Side-chain swaps in an antibody against a Bacteroidota peptidase C51 domain protein

Target, a peptidase C51 domain-containing protein: MCTELVIAILQKFVDINPTDKQRIRIITKQNIQNLIKNNSPIPQGVHYALIAKGVGTSIEKEDVLAGDFVQFWTETWGHCGIVKSIDVENNQMELYSSFPSTNGYGIQKFSIPSYCYFVRLK

Starting antibody Fv: VH: EVQLVESGGGLVQPGGSLRLSCAASGFTFSDYIMHWVRQAPGKGLEWVASIVPFTGKTSYADSVKGRFTISADTSKNTAYLQMNSLRAEDTAVYYCAREKPFRIDLTFYFDYWGQGTLVTVSS VL: DIQMTQSPSSLSASVGDRVTITCRASQSIYNNLAWYQQKPGKAPKLLIYSASTLQSGVPSRFSGSRSGTDFTLTISSLQPEDFATYYCQQVDIYKFVFTFGQGTKVEIK

Predicted starting complex, target first:
Amino acid sequence: MCTELVIAILQKFVDINPTDKQRIRIITKQNIQNLIKNNSPIPQGVHYALIAKGVGTSIEKEDVLAGDFVQFWTETWGHCGIVKSIDVENNQMELYSSFPSTNGYGIQKFSIPSYCYFVRLK
Amino acid sequence: EVQLVESGGGLVQPGGSLRLSCAASGFTFSDYIMHWVRQAPGKGLEWVASIVPFTGKTSYADSVKGRFTISADTSKNTAYLQMNSLRAEDTAVYYCAREKPFRIDLTFYFDYWGQGTLVTVSS
Amino acid sequence: DIQMTQSPSSLSASVGDRVTITCRASQSIYNNLAWYQQKPGKAPKLLIYSASTLQSGVPSRFSGSRSGTDFTLTISSLQPEDFATYYCQQVDIYKFVFTFGQGTKVEIK
């Protein structure tokens, strides 16, 4: 679970309460695509959690650095991770994210989707 | 250059207390996580505790929970290990070590170590 | 919990020999493994981090590699100053508990 990696890394540095975890995990009964269309913060995941907690700064993709956290959505799925690198010119990024069968993490390459929320821990 | 200097080791009786210090210089102290790692005579390395100086967040090995307290004073660039209820098995050289800054990469290792301070717990 | 098995516990080799030391993790830890050298009476020194990245100032005869959960430290041509004990170290990133292998003592024949 990509959210469990994000939570684990954050917990190294700050206390993460149950509300923060629910925001990172995007716990909702509502349709995600409708929430995005209505500009709800709920699909933003870790971005929402850190901004609401007052410990994060929203980062535009042109200003992203290694170590920034991200939540993104395509039309069919969402994902989160920690930025290793970003190449805005070629619309590519590499994220540290968790693989389903392990307690660890790996690097995967992604296109930068339209709904991509970057946040930096203060 | 980066330096970590431990002090406060010595001879102490079982059940006693001792406070170790790790004075740091040559880097921005609050950007790093500080650790204590110990080595009993003739034995391997054992991680003891960690602290994030900026937030005060701490972690401990099970072998020392409830007896040892790690702390830091960012104004003095110093980490501390308060050791209470000491036992013979706590006899070791205690090293302080620095964990590489989170923002450089997402791996976790100790890039600088002090020279250590000996703690002997004996009657 | 993640178990680390370091092998061998000791070895003897001649100057110029190729030496390999292995650490095995009980589950995936990605590249989150480091190698340290410790000489008698001295603090440990970081050699390799992120499984295979050589720390600045470390001679190029040292290298690290990963194959799945098996990690190897290699000294391509053993020198007299390489007589030391070597440790691997990992972290369980979900608990942030650090664990060292038991060590490998390298002795010169």

The site combines a helix bearing Ile9, Lys12 and Phe13, a stretch from Ala66 to Phe69, and a patch around Ile82, Tyr96 and Tyr105. Antibody residues are marked HC (heavy chain) or LC (light chain) and numbered sequentially along each chain; unmarked residues are the target's. Every structure and verdict on binding here is computed, not measured. Each mutant is built from and compared with the current lead, initially the starting antibody.

1. LC Phe98, in CDR-L3, only grazes Lys12. What does swapping phenylalanine 98 to tryptophan do? Predicted affinity holds about level, and the swap is not kept. The tryptophan makes no steady target contact, so its extra bulk probably has nothing to grip.

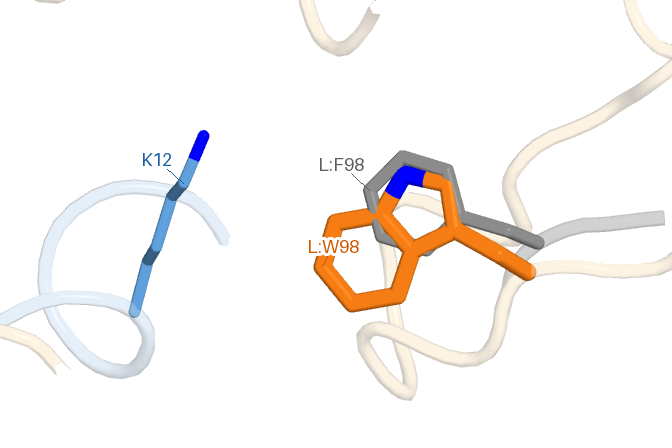
LC phenylalanine 98 to tryptophan beside Lys12, with the old side chain gray, the new one orange and target residues blue. Each close-up shows one of several predicted models, with close polar atoms joined by dashes; a bond that most other predictions lack is treated as absent in the text.

2. HC Leu106, in CDR-H3, rests on Ile9, Tyr96 and Tyr105, and its backbone hydrogen-bonds to Tyr105. How does leucine 106 to glutamate fare? Predicted affinity falls steeply, and the lead stands. No reliable binding arrangement emerges, plausibly because burying a charge among these greasy side chains is costly.

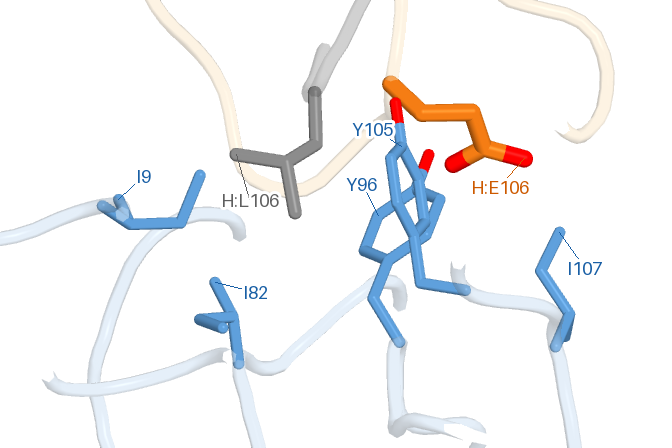
HC leucine 106 to glutamate, overlaid on the earlier pose, near Ile9, Tyr96 and Tyr105.

3. With the same contacts at stake, what about HC leucine 106 to proline? This swap is dropped, as predicted affinity falls. Proline touches only Tyr96, and HC Arg103 loses its salt bridge to Asp68. The small, rigid ring probably underfills the patch and may bend the loop.

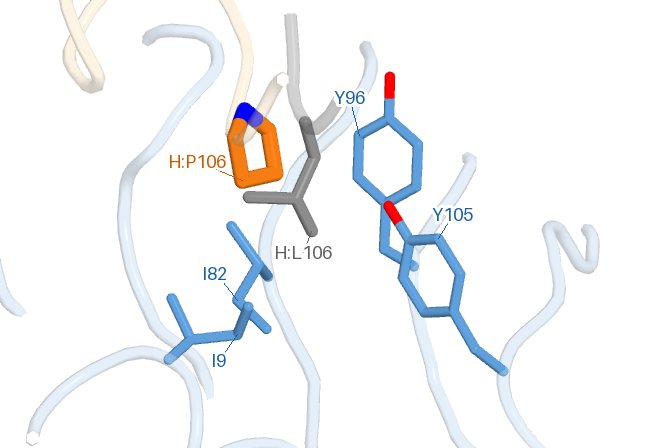
HC leucine 106 to proline among Ile9, Ile82, Tyr96 and Tyr105.

4. HC Phe102, also in CDR-H3, lies against Ile9, Phe13, Gly67 and Phe69. What if HC phenylalanine 102 to tyrosine accompanies HC leucine 106 to phenylalanine? Predicted affinity rises, making this mutant the current lead. HC Tyr102 keeps Phe13 and Gly67 and hydrogen-bonds to the Gly67 backbone, while HC Phe106 adds Ile82 to the leucine's packing partners. Either the new bond or the fuller packing could be responsible.

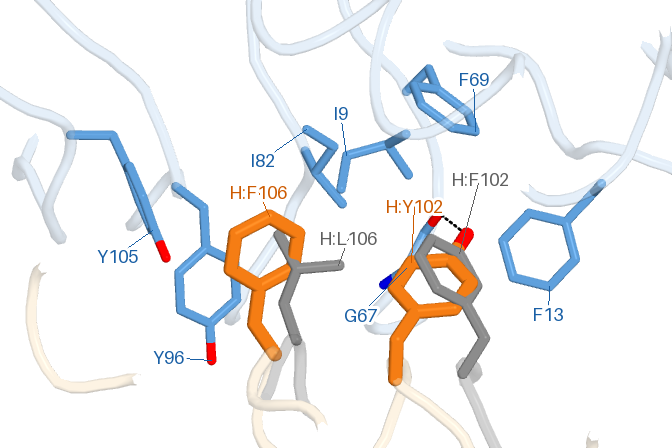
HC phenylalanine 102 to tyrosine and leucine 106 to phenylalanine, with Phe13, Gly67, Ile82 and Tyr96.

5. HC Asp105, in CDR-H3, has no steady target contact. What comes of aspartate 105 to lysine? Predicted affinity falls, so the aspartate stays. The lysine reaches Phe13, Gly67, Phe69 and Ile82, but HC Arg103 loses Gly67 and its Asp68 salt bridge. The new contacts seem to come at the price of a shifted loop.

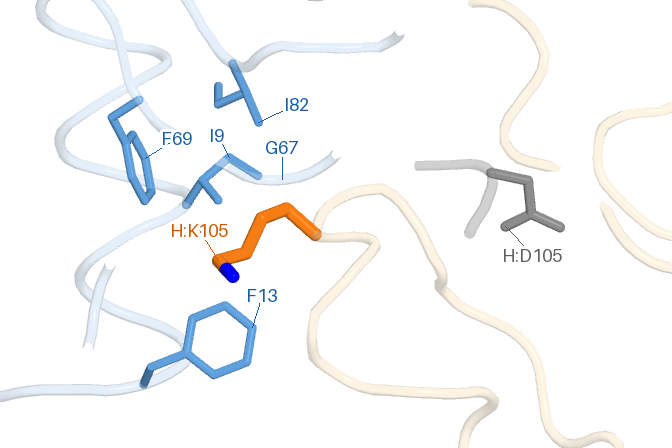
HC aspartate 105 to lysine, with the earlier binder overlaid on the new pose, near Phe13, Gly67, Phe69 and Ile82.

6. HC Ile33, in CDR-H1, sits against Lys12 and Phe13. What is the effect of isoleucine 33 to tryptophan? A large fall in predicted affinity rules it out. The complex has no dependable pose, suggesting that the double ring is too big for this space.

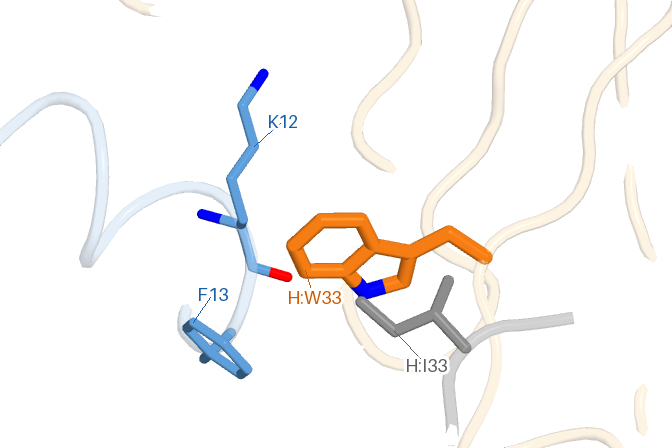
HC isoleucine 33 to tryptophan beside Lys12 and Phe13.

7. Near HC Ile33, HC Phe108 of CDR-H3 brushes Ile9 and Lys12. How do HC isoleucine 33 to glutamate and HC phenylalanine 108 to glutamine work together? Predicted affinity falls sharply, and neither is kept. The antibody's placement becomes uncertain. Losing nonpolar cover over the helix may outweigh any attraction between glutamate and Lys12, though the swaps cannot be judged separately.

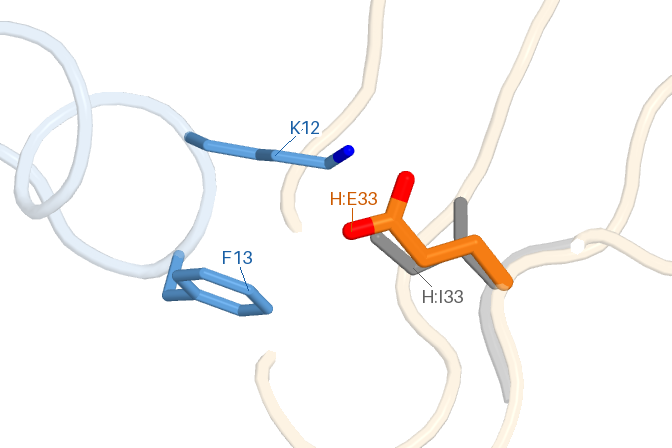
HC isoleucine 33 to glutamate, overlaid on the earlier pose, beside Lys12 and Phe13.

8. HC Asp105 still lacks a steady partner. What follows from aspartate 105 to leucine? The lead stands, because predicted affinity falls a long way. Leucine meets Tyr96, but HC Tyr102 and HC Arg103 both leave Gly67, breaking the tyrosine's hydrogen bond. As with lysine, replacing the aspartate appears to unsettle its neighbors.

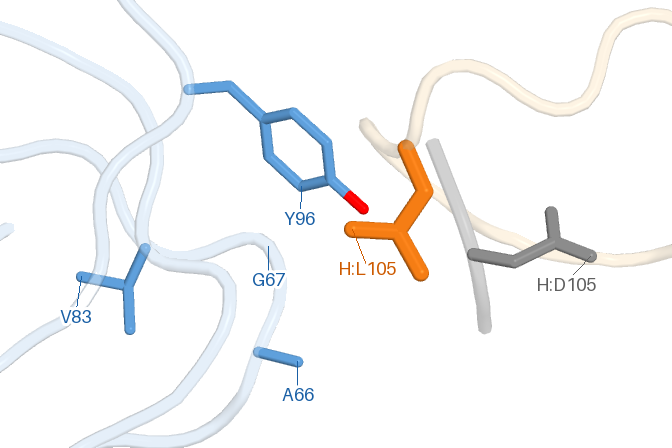
HC aspartate 105 to leucine, with the earlier binder overlaid on the new pose, near Ala66, Gly67 and Tyr96.

9. HC Val52, in CDR-H2, touches Phe13. Where does valine 52 to tyrosine take the design? Predicted affinity rises, and the mutant becomes the current lead. The tyrosine also rests on Phe13, and HC Thr55 gains packing there. An aromatic ring probably covers Phe13 more fully than valine can.

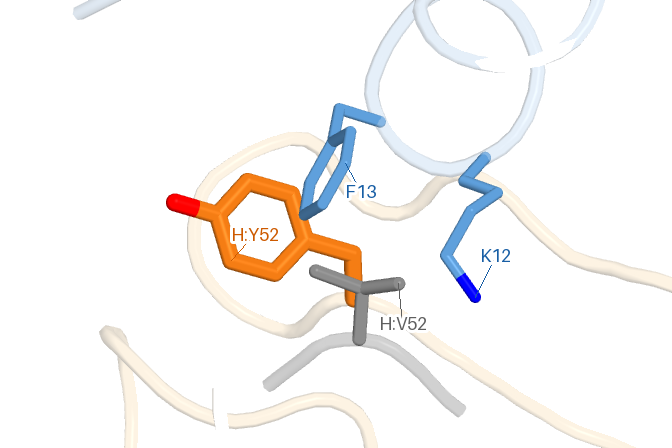
HC valine 52 to tyrosine near Lys12 and Phe13.

10. HC Tyr102 contacts Phe13 and hydrogen-bonds to Gly67, while LC Tyr94, in CDR-L3, lies on Leu5 and Ala8. What results from HC tyrosine 102 to phenylalanine plus LC tyrosine 94 to glutamate? Predicted affinity falls heavily, and both are discarded. HC Phe102 still packs but lacks the hydrogen bond, LC Glu94 merely skims Gln11, and HC Arg103 loses its bond to Ala66. Either swap, or both, could be at fault.

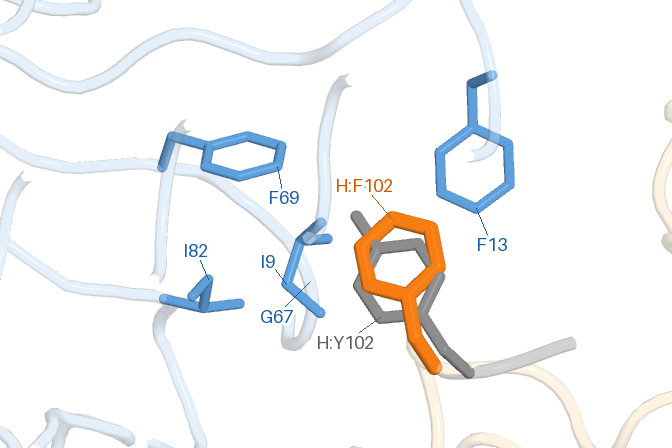
HC tyrosine 102 to phenylalanine among Phe13, Gly67 and Ile82.

11. HC Arg103 hydrogen-bonds to the Ala66 backbone, lies along Ala66 and Gly67, and pairs with Asp68, close to the like-charged Arg120. What does arginine 103 to threonine do? The fall in predicted affinity is large, so arginine stays. Threonine makes no lasting contact and is probably too short to reach those partners, a loss that seems to outweigh any relief from repulsion.

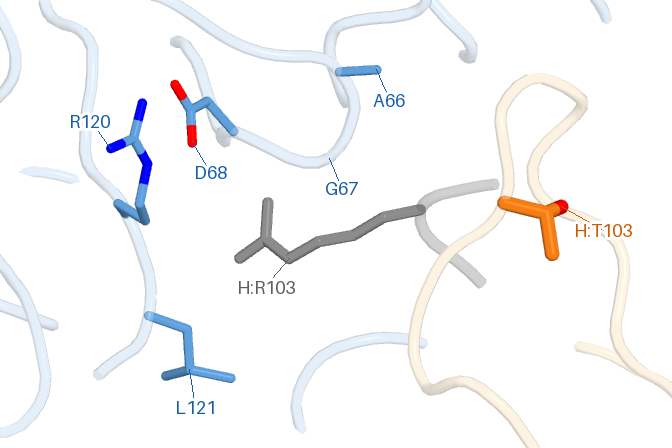
HC arginine 103 to threonine near Ala66, Gly67, Asp68 and Arg120.

12. HC Phe106 spans Ile9, Ile82, Tyr96 and Tyr105. How does phenylalanine 106 to valine compare? Predicted affinity falls, leaving the lead unchanged. Valine keeps the other partners but misses Ile82, suggesting that this patch rewards size as well as nonpolar character.

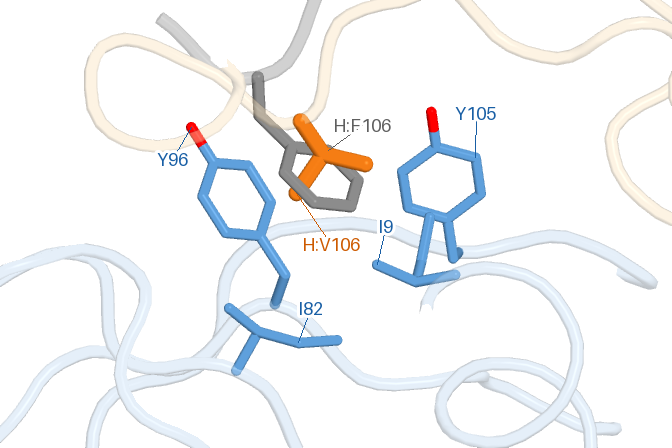
HC phenylalanine 106 to valine among Ile9, Ile82, Tyr96 and Tyr105.

13. HC Tyr102 still bridges Phe13 and Gly67. What happens with tyrosine 102 to asparagine? Predicted affinity falls far, and the swap is set aside. Asparagine hardly reaches Phe13, and HC Arg103 loses its bonds to Ala66 and Asp68. The ring likely both packs and holds its neighbor in position, which a short polar group cannot do.

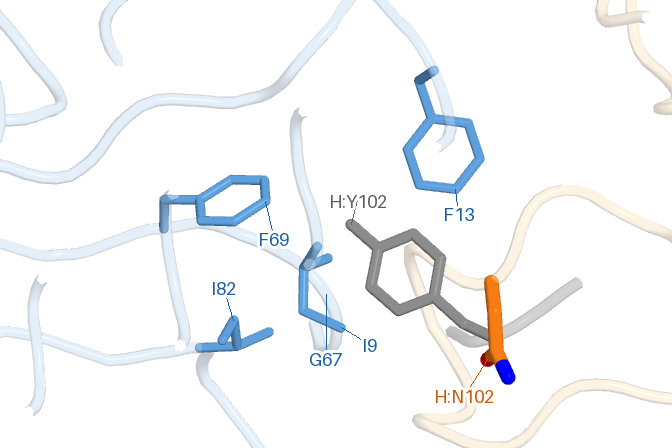
HC tyrosine 102 to asparagine near Ile9, Phe13 and Gly67.

14. HC Phe54, in CDR-H2, makes glancing contact with Lys122. What about phenylalanine 54 to arginine? This mutant takes over as the current lead, since predicted affinity rises. The arginine touches Lys122 just as lightly, while HC Lys57 trades a salt bridge with Asp15 for a hydrogen bond to the Gln11 backbone. These contacts do not clearly explain the gain.

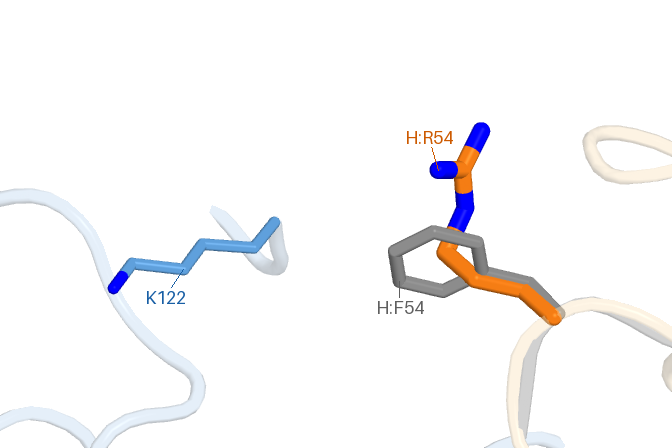
HC phenylalanine 54 to arginine beside Lys122.

15. HC Tyr52 rests on Phe13. In this background, what does tyrosine 52 to valine do? Predicted affinity falls, and tyrosine is retained. Valine still touches Phe13, but HC Lys57 loses Val14, and HC Tyr102 and HC Phe108 lose Ile9. The larger ring may help seat the antibody along the helix.

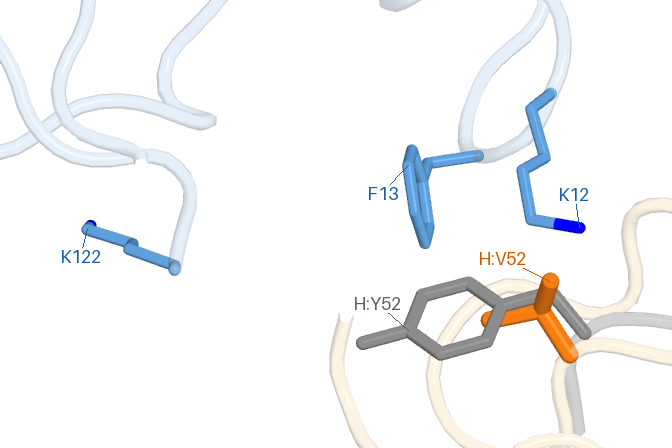
HC tyrosine 52 to valine near Lys12, Phe13 and Lys122.

16. LC Phe96, in CDR-L3, leans on Lys12. What is the result of phenylalanine 96 to tyrosine? The swap is not carried forward, as predicted affinity falls. Tyrosine makes the same contact, so the cause is unclear; its hydroxyl may lose water without gaining a partner.

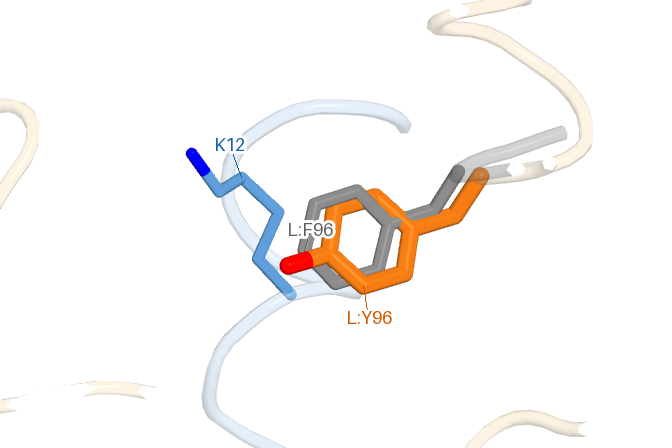
LC phenylalanine 96 to tyrosine beside Lys12.

17. HC Asp105 now grazes Tyr96. How does aspartate 105 to phenylalanine turn out? Predicted affinity falls, and the current lead stands. The ring also only grazes Tyr96; HC Tyr102 loses Ile9, and HC Lys57 switches from Gln11 back to Asp15. Every replacement tried here disturbs other contacts, hinting that aspartate supports the loop's shape.

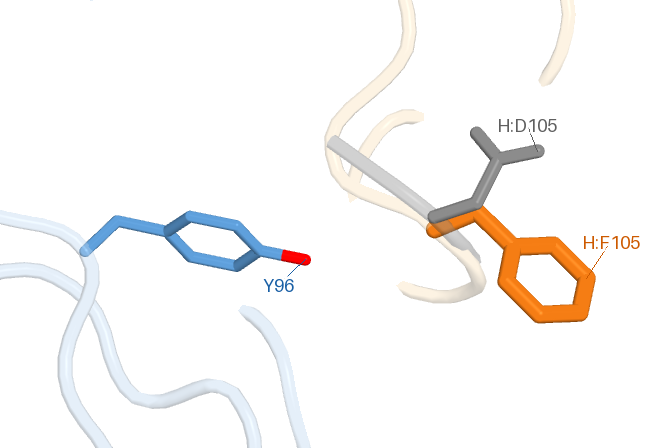
HC aspartate 105 to phenylalanine beside Tyr96.

The best design overall is mutant 14, carrying HC Tyr52, HC Arg54, HC Tyr102 and HC Phe106. Its predicted affinity is far above the starting antibody's, and its interface is modelled with confidence.

Final sequence: VH: EVQLVESGGGLVQPGGSLRLSCAASGFTFSDYIMHWVRQAPGKGLEWVASIYPRTGKTSYADSVKGRFTISADTSKNTAYLQMNSLRAEDTAVYYCAREKPYRIDFTFYFDYWGQGTLVTVSS VL: DIQMTQSPSSLSASVGDRVTITCRASQSIYNNLAWYQQKPGKAPKLLIYSASTLQSGVPSRFSGSRSGTDFTLTISSLQPEDFATYYCQQVDIYKFVFTFGQGTKVEIK

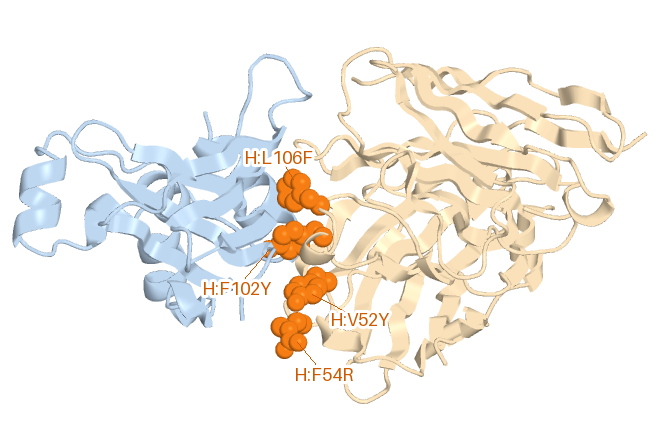
The final complex, with the target pale blue, the antibody pale orange and the side chains that differ from the start as orange spheres.

For this target, the predictions favor aromatic cover over nonpolar surfaces, edged by hydrogen bonds to the backbone. HC 106 suits a large hydrophobic ring spanning Ile9, Ile82, Tyr96 and Tyr105. Phe13 is best served by tyrosines at HC 52 and HC 102, the latter also bonding to Gly67. HC 103 favors a long arginine reaching Ala66, although its Asp68 salt bridge is absent from the final model. Around Lys12, keep compact HC Ile33, LC Phe96 and the salt bridge from HC Glu99. Arginine is preferred at HC 54, for unclear reasons.

The predictions argue against charge or small residues at HC 106, bulk at HC 33, short polar residues at HC 102 or HC 103, and a hydroxyl at LC 96. Polar replacements for HC Phe108 and LC Tyr94 look risky but appear only in paired swaps. HC Asp105 is best left alone, however little of the target it touches.